The target was a histidine kinase/HSP90-like ATPase domain-containing protein from Amycolatopsis.

Target sequence: MPLLGAPHLAGLRRHLRELLGGEDEEAVARALVVVDTLASLACRHAHPPFTVRLRYAEGVSLRAEIRELRCGTLPGHAALRLPLHILDCLARTWCVDLQDHHGVLVAEVDLAG

Starting binder: NPPPVTIVEFEIDGKIPKLIGATKPTKYKPKPFEENLKENKEFEKEKKEYLKKKLGKEFKKLQ

Backbone model:
């Protein structure tokens, strides 16, 4: 299920909770779900290693970026429906570009409440 | 006055994520895989509950 986070993302999620410790609980939950969704797409469709870059502006936004992805078999439309719907509902902006080289996953979450 | 900004980078190589950069002093301690499994199961439940609230019937349709 694309909604399930990989066990090896637990450390990333834990750190994100600590990083966002001063933010509203709803904003933290929203950010965690968005980042997990984004990173899970990379885990399912791209060859490791890859780097998740987080830009946290306190009280304003969290931006997650994963760039230079190298994807094997490109996902079909059906595999992307739920992840993209989640991003569309919860992220202020997002971009999902899964391709053989230079693939990009970006999402920005509004923390202002 | 702009808000404080923190940049953090994690490398994911199919095992335990590594913290490879931060613009502020950052505490990151990896945990044993068993704890990561437990936390992952708990998060999966939380994510599903959250998405049911936020997406409603559309979540069920897209599963």
């Amino acid at each position: 299920m694309p909604l399930l986070g990989a066990p090896h993302l637990a450390g990333l999620r834990r750190h994100l909770r600590e990083l966002l410790g001063g933010e509203d609980e709803e904003a933290v939950a929203r950010a965690l779900v968005v980042v997990d969704t984004l990173a899970s797409l990379a885990c399912r469709h791209a060859h490791p290693p890859f780097t998740v870059r987080l830009r946290y502006a306190e009280g304003v936004s969290l931006r997650a970026e994963i760039r230079e992805l190298r994807c094997g078999t490109l996902p079909g439309h059906a595999a992307l429906r739920l992840p993209l719907h989640i991003l569309d509902c919860l992220a202020r902006t997002w971009c999902v570009d899964l391709q053989d080289h230079h693939g990009v996953l970006v999402a920005e979450v509004d923390l202002a409440g | 006055n702009p808000p404080p900004v923190t940049i953090v980078e994690f490398e994911i190589d199919g095992k335990i994520p590594k913290l490879i950069g931060a613009t502020k002093p950052t505490k990151y301690k990896p945990k044993p895989f068993e704890e990561n499994l437990k936390e992952n199961k708990e998060f999966e439940k939380e994510k599903k509950e959250y998405l049911k609230k936020k997406l409603g019937k559309e979540f069920k349709k897209l599963q």

All structures and binding outcomes here were predicted by computation, not measured.

The first round changed the binder by Phe33Gly and Tyr50Arg. Phe33 had rested on target Pro7, while Tyr50 had hydrogen-bonded to target Glu26 and lain against Ala29, Arg30, Val33 and Leu90. The variant scored far below the start, which remained the current lead. Neither new residue held a steady contact and the binder shifted, suggesting that one or both rings had anchored it.

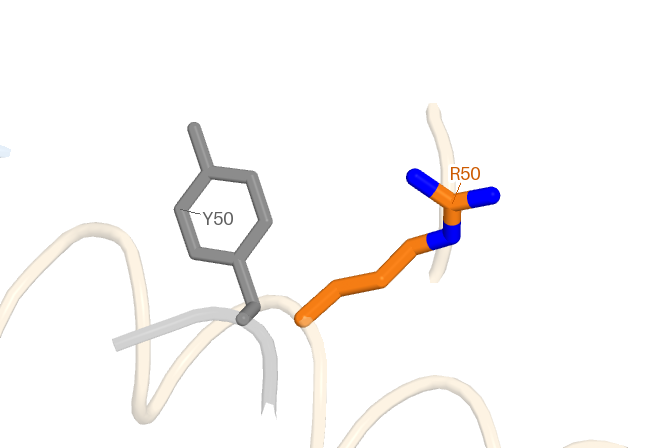
Tyr50Arg, with the old binder overlaid on the new pose, the old side chain gray and the new orange; target residues, otherwise blue, are too distant to appear. The close-ups each come from a single predicted structure, whose polar contacts are dashed; only those that persist from model to model count as bonds in the text.

Round two combined Asn40His with Tyr50Phe, which removed that tyrosine's hydroxyl. Asn40 had touched target Pro7 and hydrogen-bonded to Arg13 and the Gly5 backbone. The pair was predicted to bind more tightly and became the current lead. His40 kept the Arg13 bond and met target Ala6, while Phe50 gave up Glu26 but kept its other neighbours, so the ring probably mattered more than the hydroxyl.

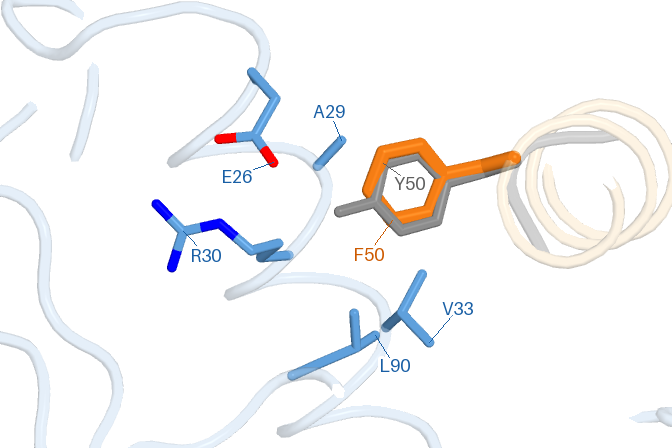
Tyr50Phe beside target Glu26, Ala29, Arg30, Val33 and Leu90.

Next came Lys27Arg and Phe43Leu. Lys27 had grazed target His15, and Phe43 had spanned target Arg13, Leu32 and Asp36. The result was a predicted loss. Arg27 stayed peripheral, and Leu43 met target Ala10 and Arg13, apparently too small to reach across to Leu32 and Asp36.

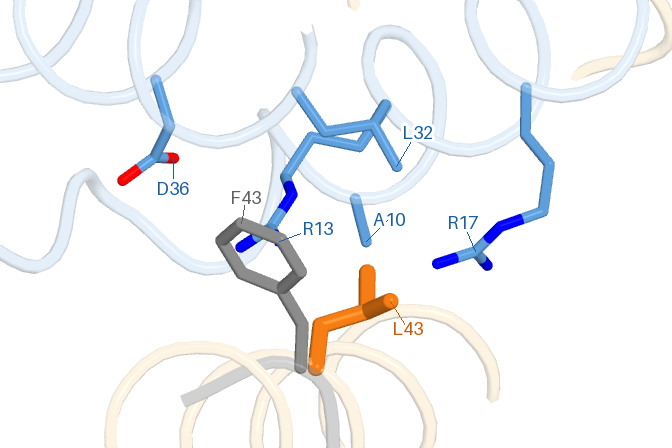
Phe43Leu with target Ala10, Arg13, Arg17, Leu32 and Asp36.

Round four tried Val5Ile, against target Arg55 and Ala57, and Glu58Lys, against target His85. Predicted binding hardly moved, and neither change was kept. Both replacements retained their partners, suggesting tolerant sites.

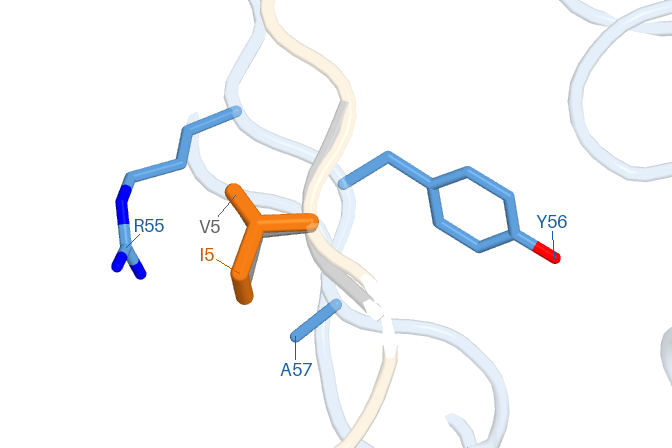
Val5Ile with target Arg55, Tyr56 and Ala57.

Ile12Met and Tyr28Asn followed. Ile12 had held target Phe50 through packing and a backbone hydrogen bond, and Tyr28 had touched target Gly11. This design scored below the current lead. Met12 preserved its contacts, and Asn28 hydrogen-bonded to target Glu18 and the Arg14 backbone. The new bonds may not have repaid the loss of a ring, though methionine could share the blame.

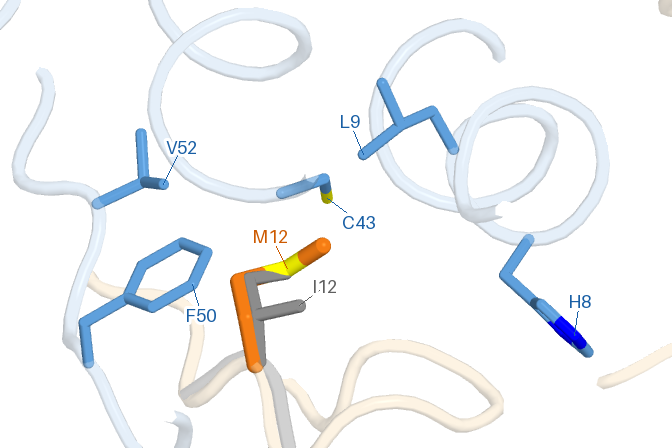
Ile12Met among target His8, Leu9, Cys43, Phe50 and Val52.

Round six made Glu9Lys and Glu11Met. Glu9 had formed a salt bridge with target Arg53, and Glu11 had leaned on target Pro49. The variant scored about level with the current lead and was set aside. Met11 still met Pro49, while Lys9 put a positive charge beside Arg53, implying that the bridge contributed little.

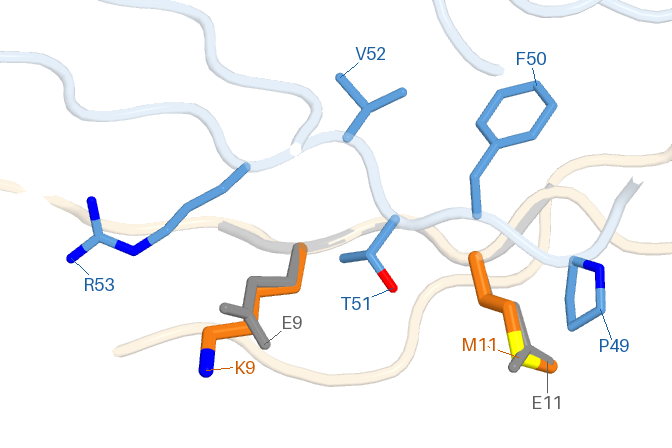
Glu9Lys and Glu11Met along target Pro49 to Arg53.

Round seven paired Thr6Met with Glu39Lys. Thr6 had contacted target Leu19 and the Tyr56 backbone, and Glu39 had formed a salt bridge with target Arg14. Together they were predicted to diminish binding. Met6 kept both contacts, but Lys39 only brushed target Ala10, and binder Asn36 also lost its bond to Arg14. Reversing the charge beside that arginine was the likelier cause.

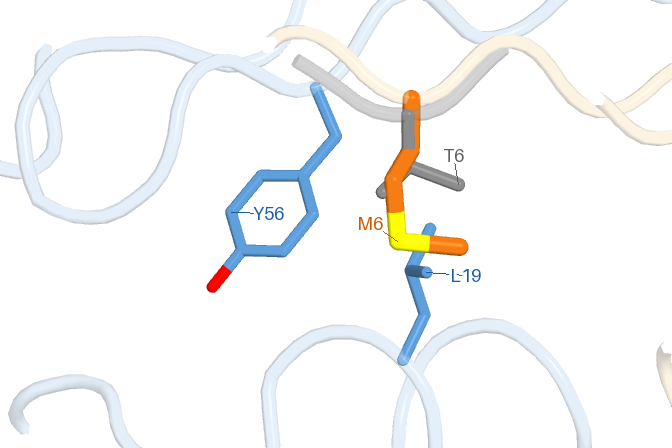
Thr6Met with target Leu19 and Tyr56.

Glu9Trp and Lys54Tyr each replaced a salt-bridging residue, the partners of target Arg53 and Glu26 respectively. Predicted binding was essentially unchanged, so the current lead stood. Trp9 lay on target Thr51 and Arg53, while Tyr54 hydrogen-bonded to Glu26 and touched Arg30 and Leu90, perhaps compensating for the lost ion pairs.

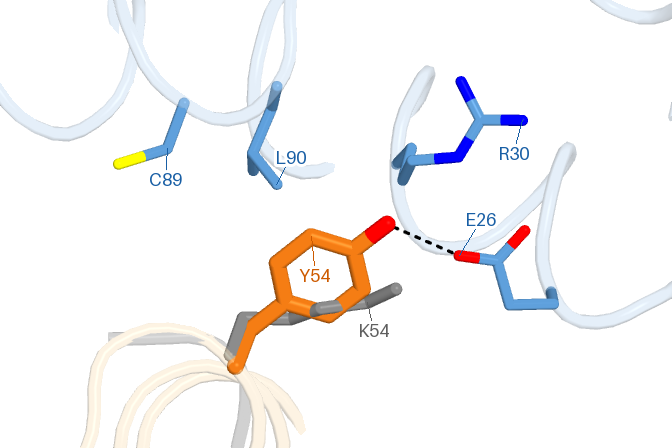
Lys54Tyr near target Glu26, Arg30, Cys89 and Leu90.

Round nine brought Lys54Gln, beside target Glu26 and Leu90, and Phe59Asp, where the ring had covered target Leu82. The design was predicted to bind more weakly. Gln54 hydrogen-bonded to Glu26, but Asp59 found no lasting partner, and binder Leu62 left target Arg81 and Leu82. A carboxylate probably suited this greasy patch poorly.

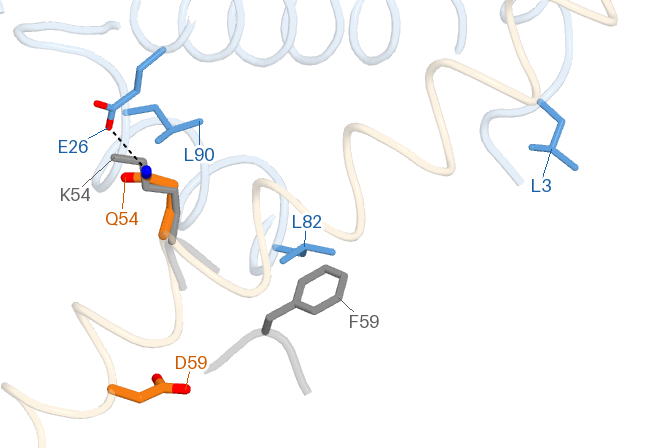
Lys54Gln and Phe59Asp with target Leu3, Glu26, Leu82 and Leu90.

Round ten introduced Val8Gln and Asn36Gln. Val8 had bonded backbone to backbone with target Leu54, while Asn36 had touched target Ala10 and hydrogen-bonded to Arg14. A predicted gain made this the current lead. Gln8 added a hydrogen bond to target His15 and contact with Leu19, and Gln36 moved its bond to the target's Gly11 backbone. Longer polar side chains plausibly reached better partners, though neither change was tested alone.

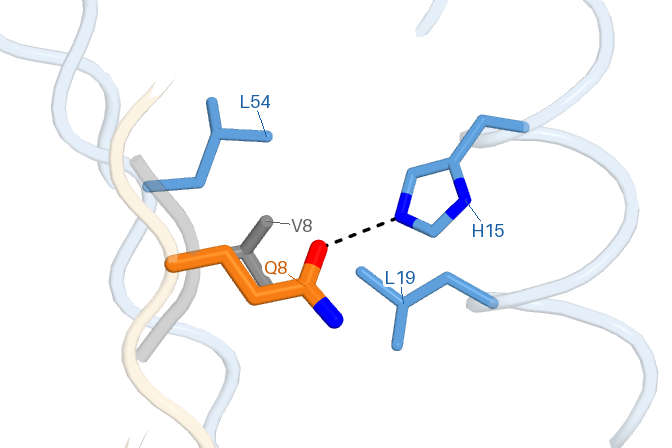
Val8Gln with target His15, Leu19 and Leu54.

Tyr28Phe and Lys47Arg came next. Tyr28 by now rested on target His15, while Lys47 formed a salt bridge with target Asp36, touched Val33 and bonded to the Leu3 backbone. The predicted loss was large. Phe28 moved to target Gly11, and Arg47 merely skimmed target Val33, Asp36 and Ile86. Arginine's broader tip may have fitted badly, but either change could have been responsible.

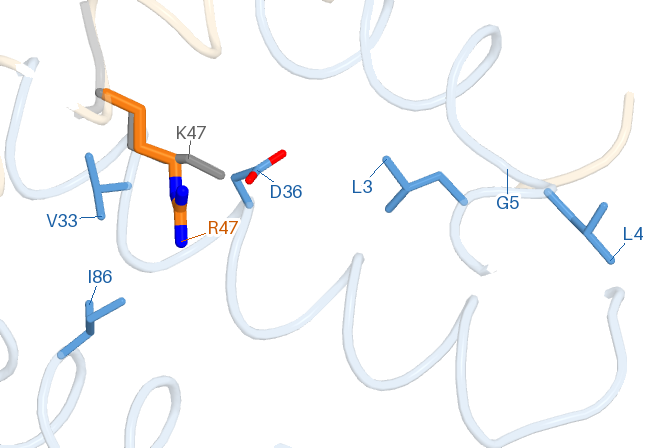
Lys47Arg among target Leu3, Leu4, Gly5, Val33, Asp36 and Ile86.

Round twelve combined Tyr28Phe, at target His15, with Val5Ile, at target Arg55 and Ala57. It scored far below the current lead. Ile5 kept its contacts, whereas Phe28 again moved to target Gly11, and binder Gln36 again lost its bond there. Since Val5Ile had been tolerated earlier, the missing hydroxyl was the likely cause, although it had shown no hydrogen bond to the target.

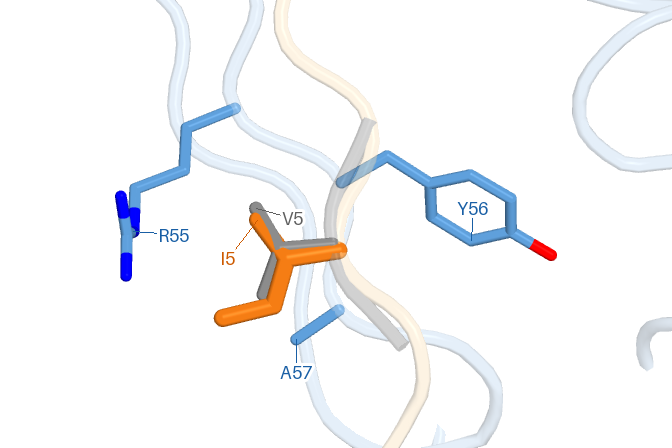
Val5Ile beside target Arg55, Tyr56 and Ala57.

The same Val5Ile change was then paired with Phe59Tyr, at a ring that now touched target Leu3. Neither a predicted gain nor a loss emerged, and the current lead stayed. Ile5 sat as before and Tyr59 met target Leu82, suggesting that either aromatic residue could serve.

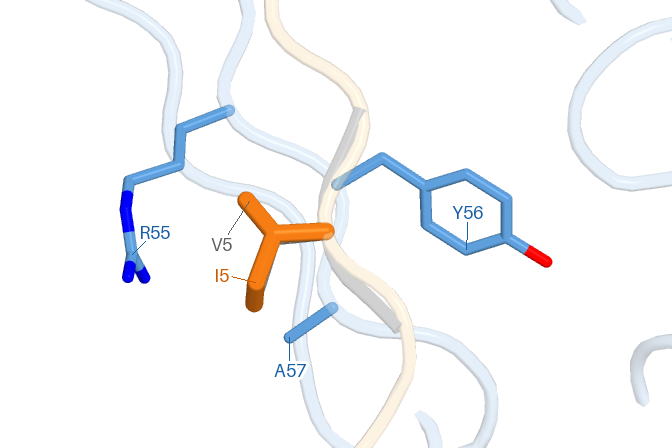
Val5Ile against target Arg55, Tyr56 and Ala57.

Round fourteen joined Val5Ile to Thr23Ser, in a loop position with no stable hold on the target. The variant scored on a par with the current lead and was not adopted. Ser23 also stayed clear, and Ile5 again met target Arg55 and Ala57, its extra carbon apparently adding nothing.

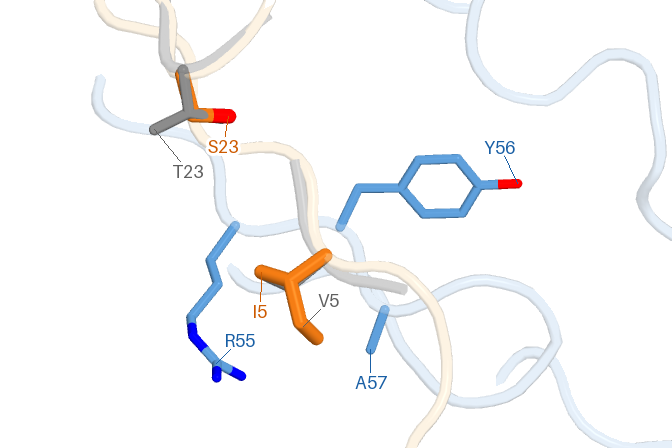
Val5Ile and Thr23Ser, shown with target Arg55, Tyr56 and Ala57.

Round fifteen made Lys24Glu and Phe33Leu. Lys24 had only grazed target Glu58, while Phe33 had covered target Pro7 and His8. The design was predicted to bind far more weakly. Neither replacement held a contact, and binder Ile7 and Gln8 lost packing too. As with glycine, losing the ring seemed the likelier cause, though repulsion from target Glu58 could have contributed.

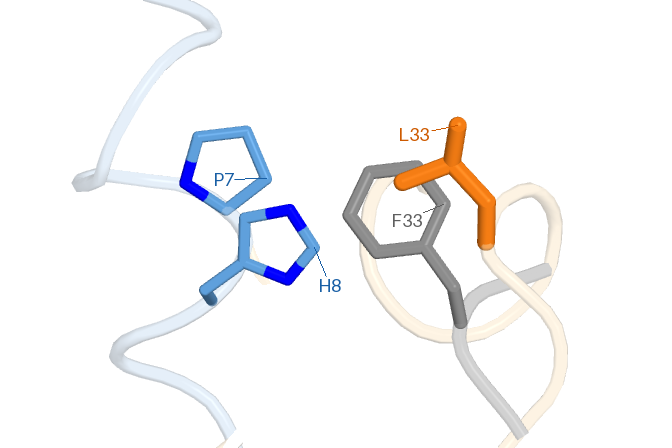
Phe33Leu with target Pro7 and His8.

In round sixteen, Phe43Tyr and Phe50Tyr added hydroxyls to the ring on target Arg13, Leu32 and Asp36 and to the ring on target Ala29, Arg30, Val33 and Leu90. Predicted binding held steady, and neither was retained. Both rings kept their neighbours, with Tyr43 bonding to the target's Val33 backbone and Tyr50 to its Glu26. Contacts lost by binder Lys47 and Lys54 may have offset these bonds.

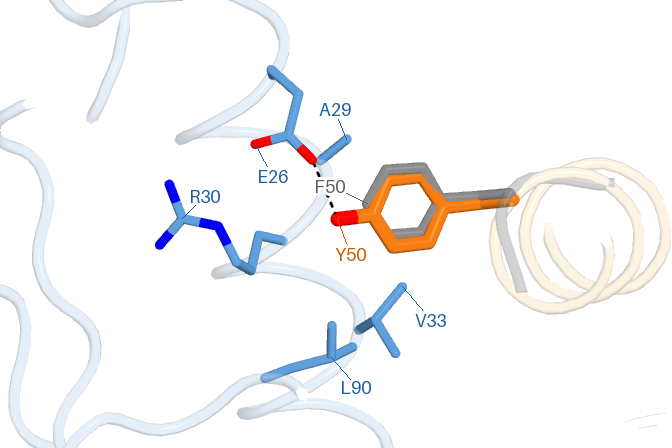
Phe50Tyr with target Glu26, Ala29, Arg30, Val33 and Leu90.

The best design came from round ten and carried Val8Gln, Asn36Gln, Asn40His and Tyr50Phe. It was predicted to bind far more tightly than the start, through a confidently modelled interface.

Final binder: NPPPVTIQEFEIDGKIPKLIGATKPTKYKPKPFEEQLKEHKEFEKEKKEFLKKKLGKEFKKLQ

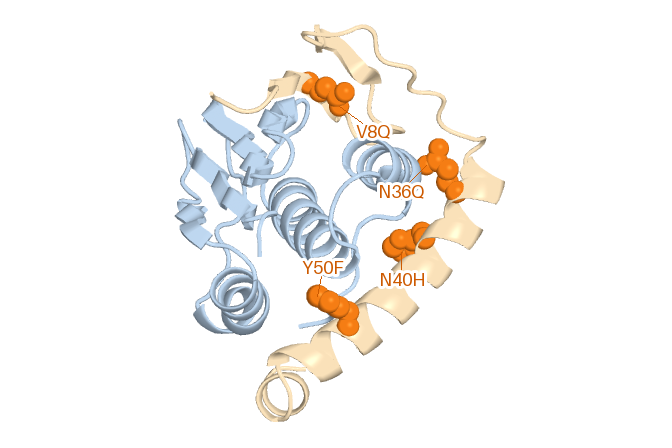
The final complex, with the target pale blue, the binder pale orange and the changed side chains as orange spheres.

The predictions favored a binder that paired a strand with the target's backbone from Phe50 to Glu58 and laid a long helix across the target's helices. On that binder helix they favored aromatic rings at 33, 43 and 50, facing target Pro7, Leu32 and Val33 respectively, with Glu39 opposite target Arg14 and probably Lys47 opposite target Asp36. They also preferred tyrosine at binder position 28 and an aromatic ring at 59. The predicted gains came in pairs: His40 with Phe50, and the hydrogen-bonding Gln8 with Gln36.

Binder positions 5, 9, 11, 23 and 58 tolerated the changes tried, and 54 accepted tyrosine. Although every change was tested alongside another, the predictions argued against removing the interface rings, reversing the charge at 39, placing an acid at 59 or taking the hydroxyl from Tyr28.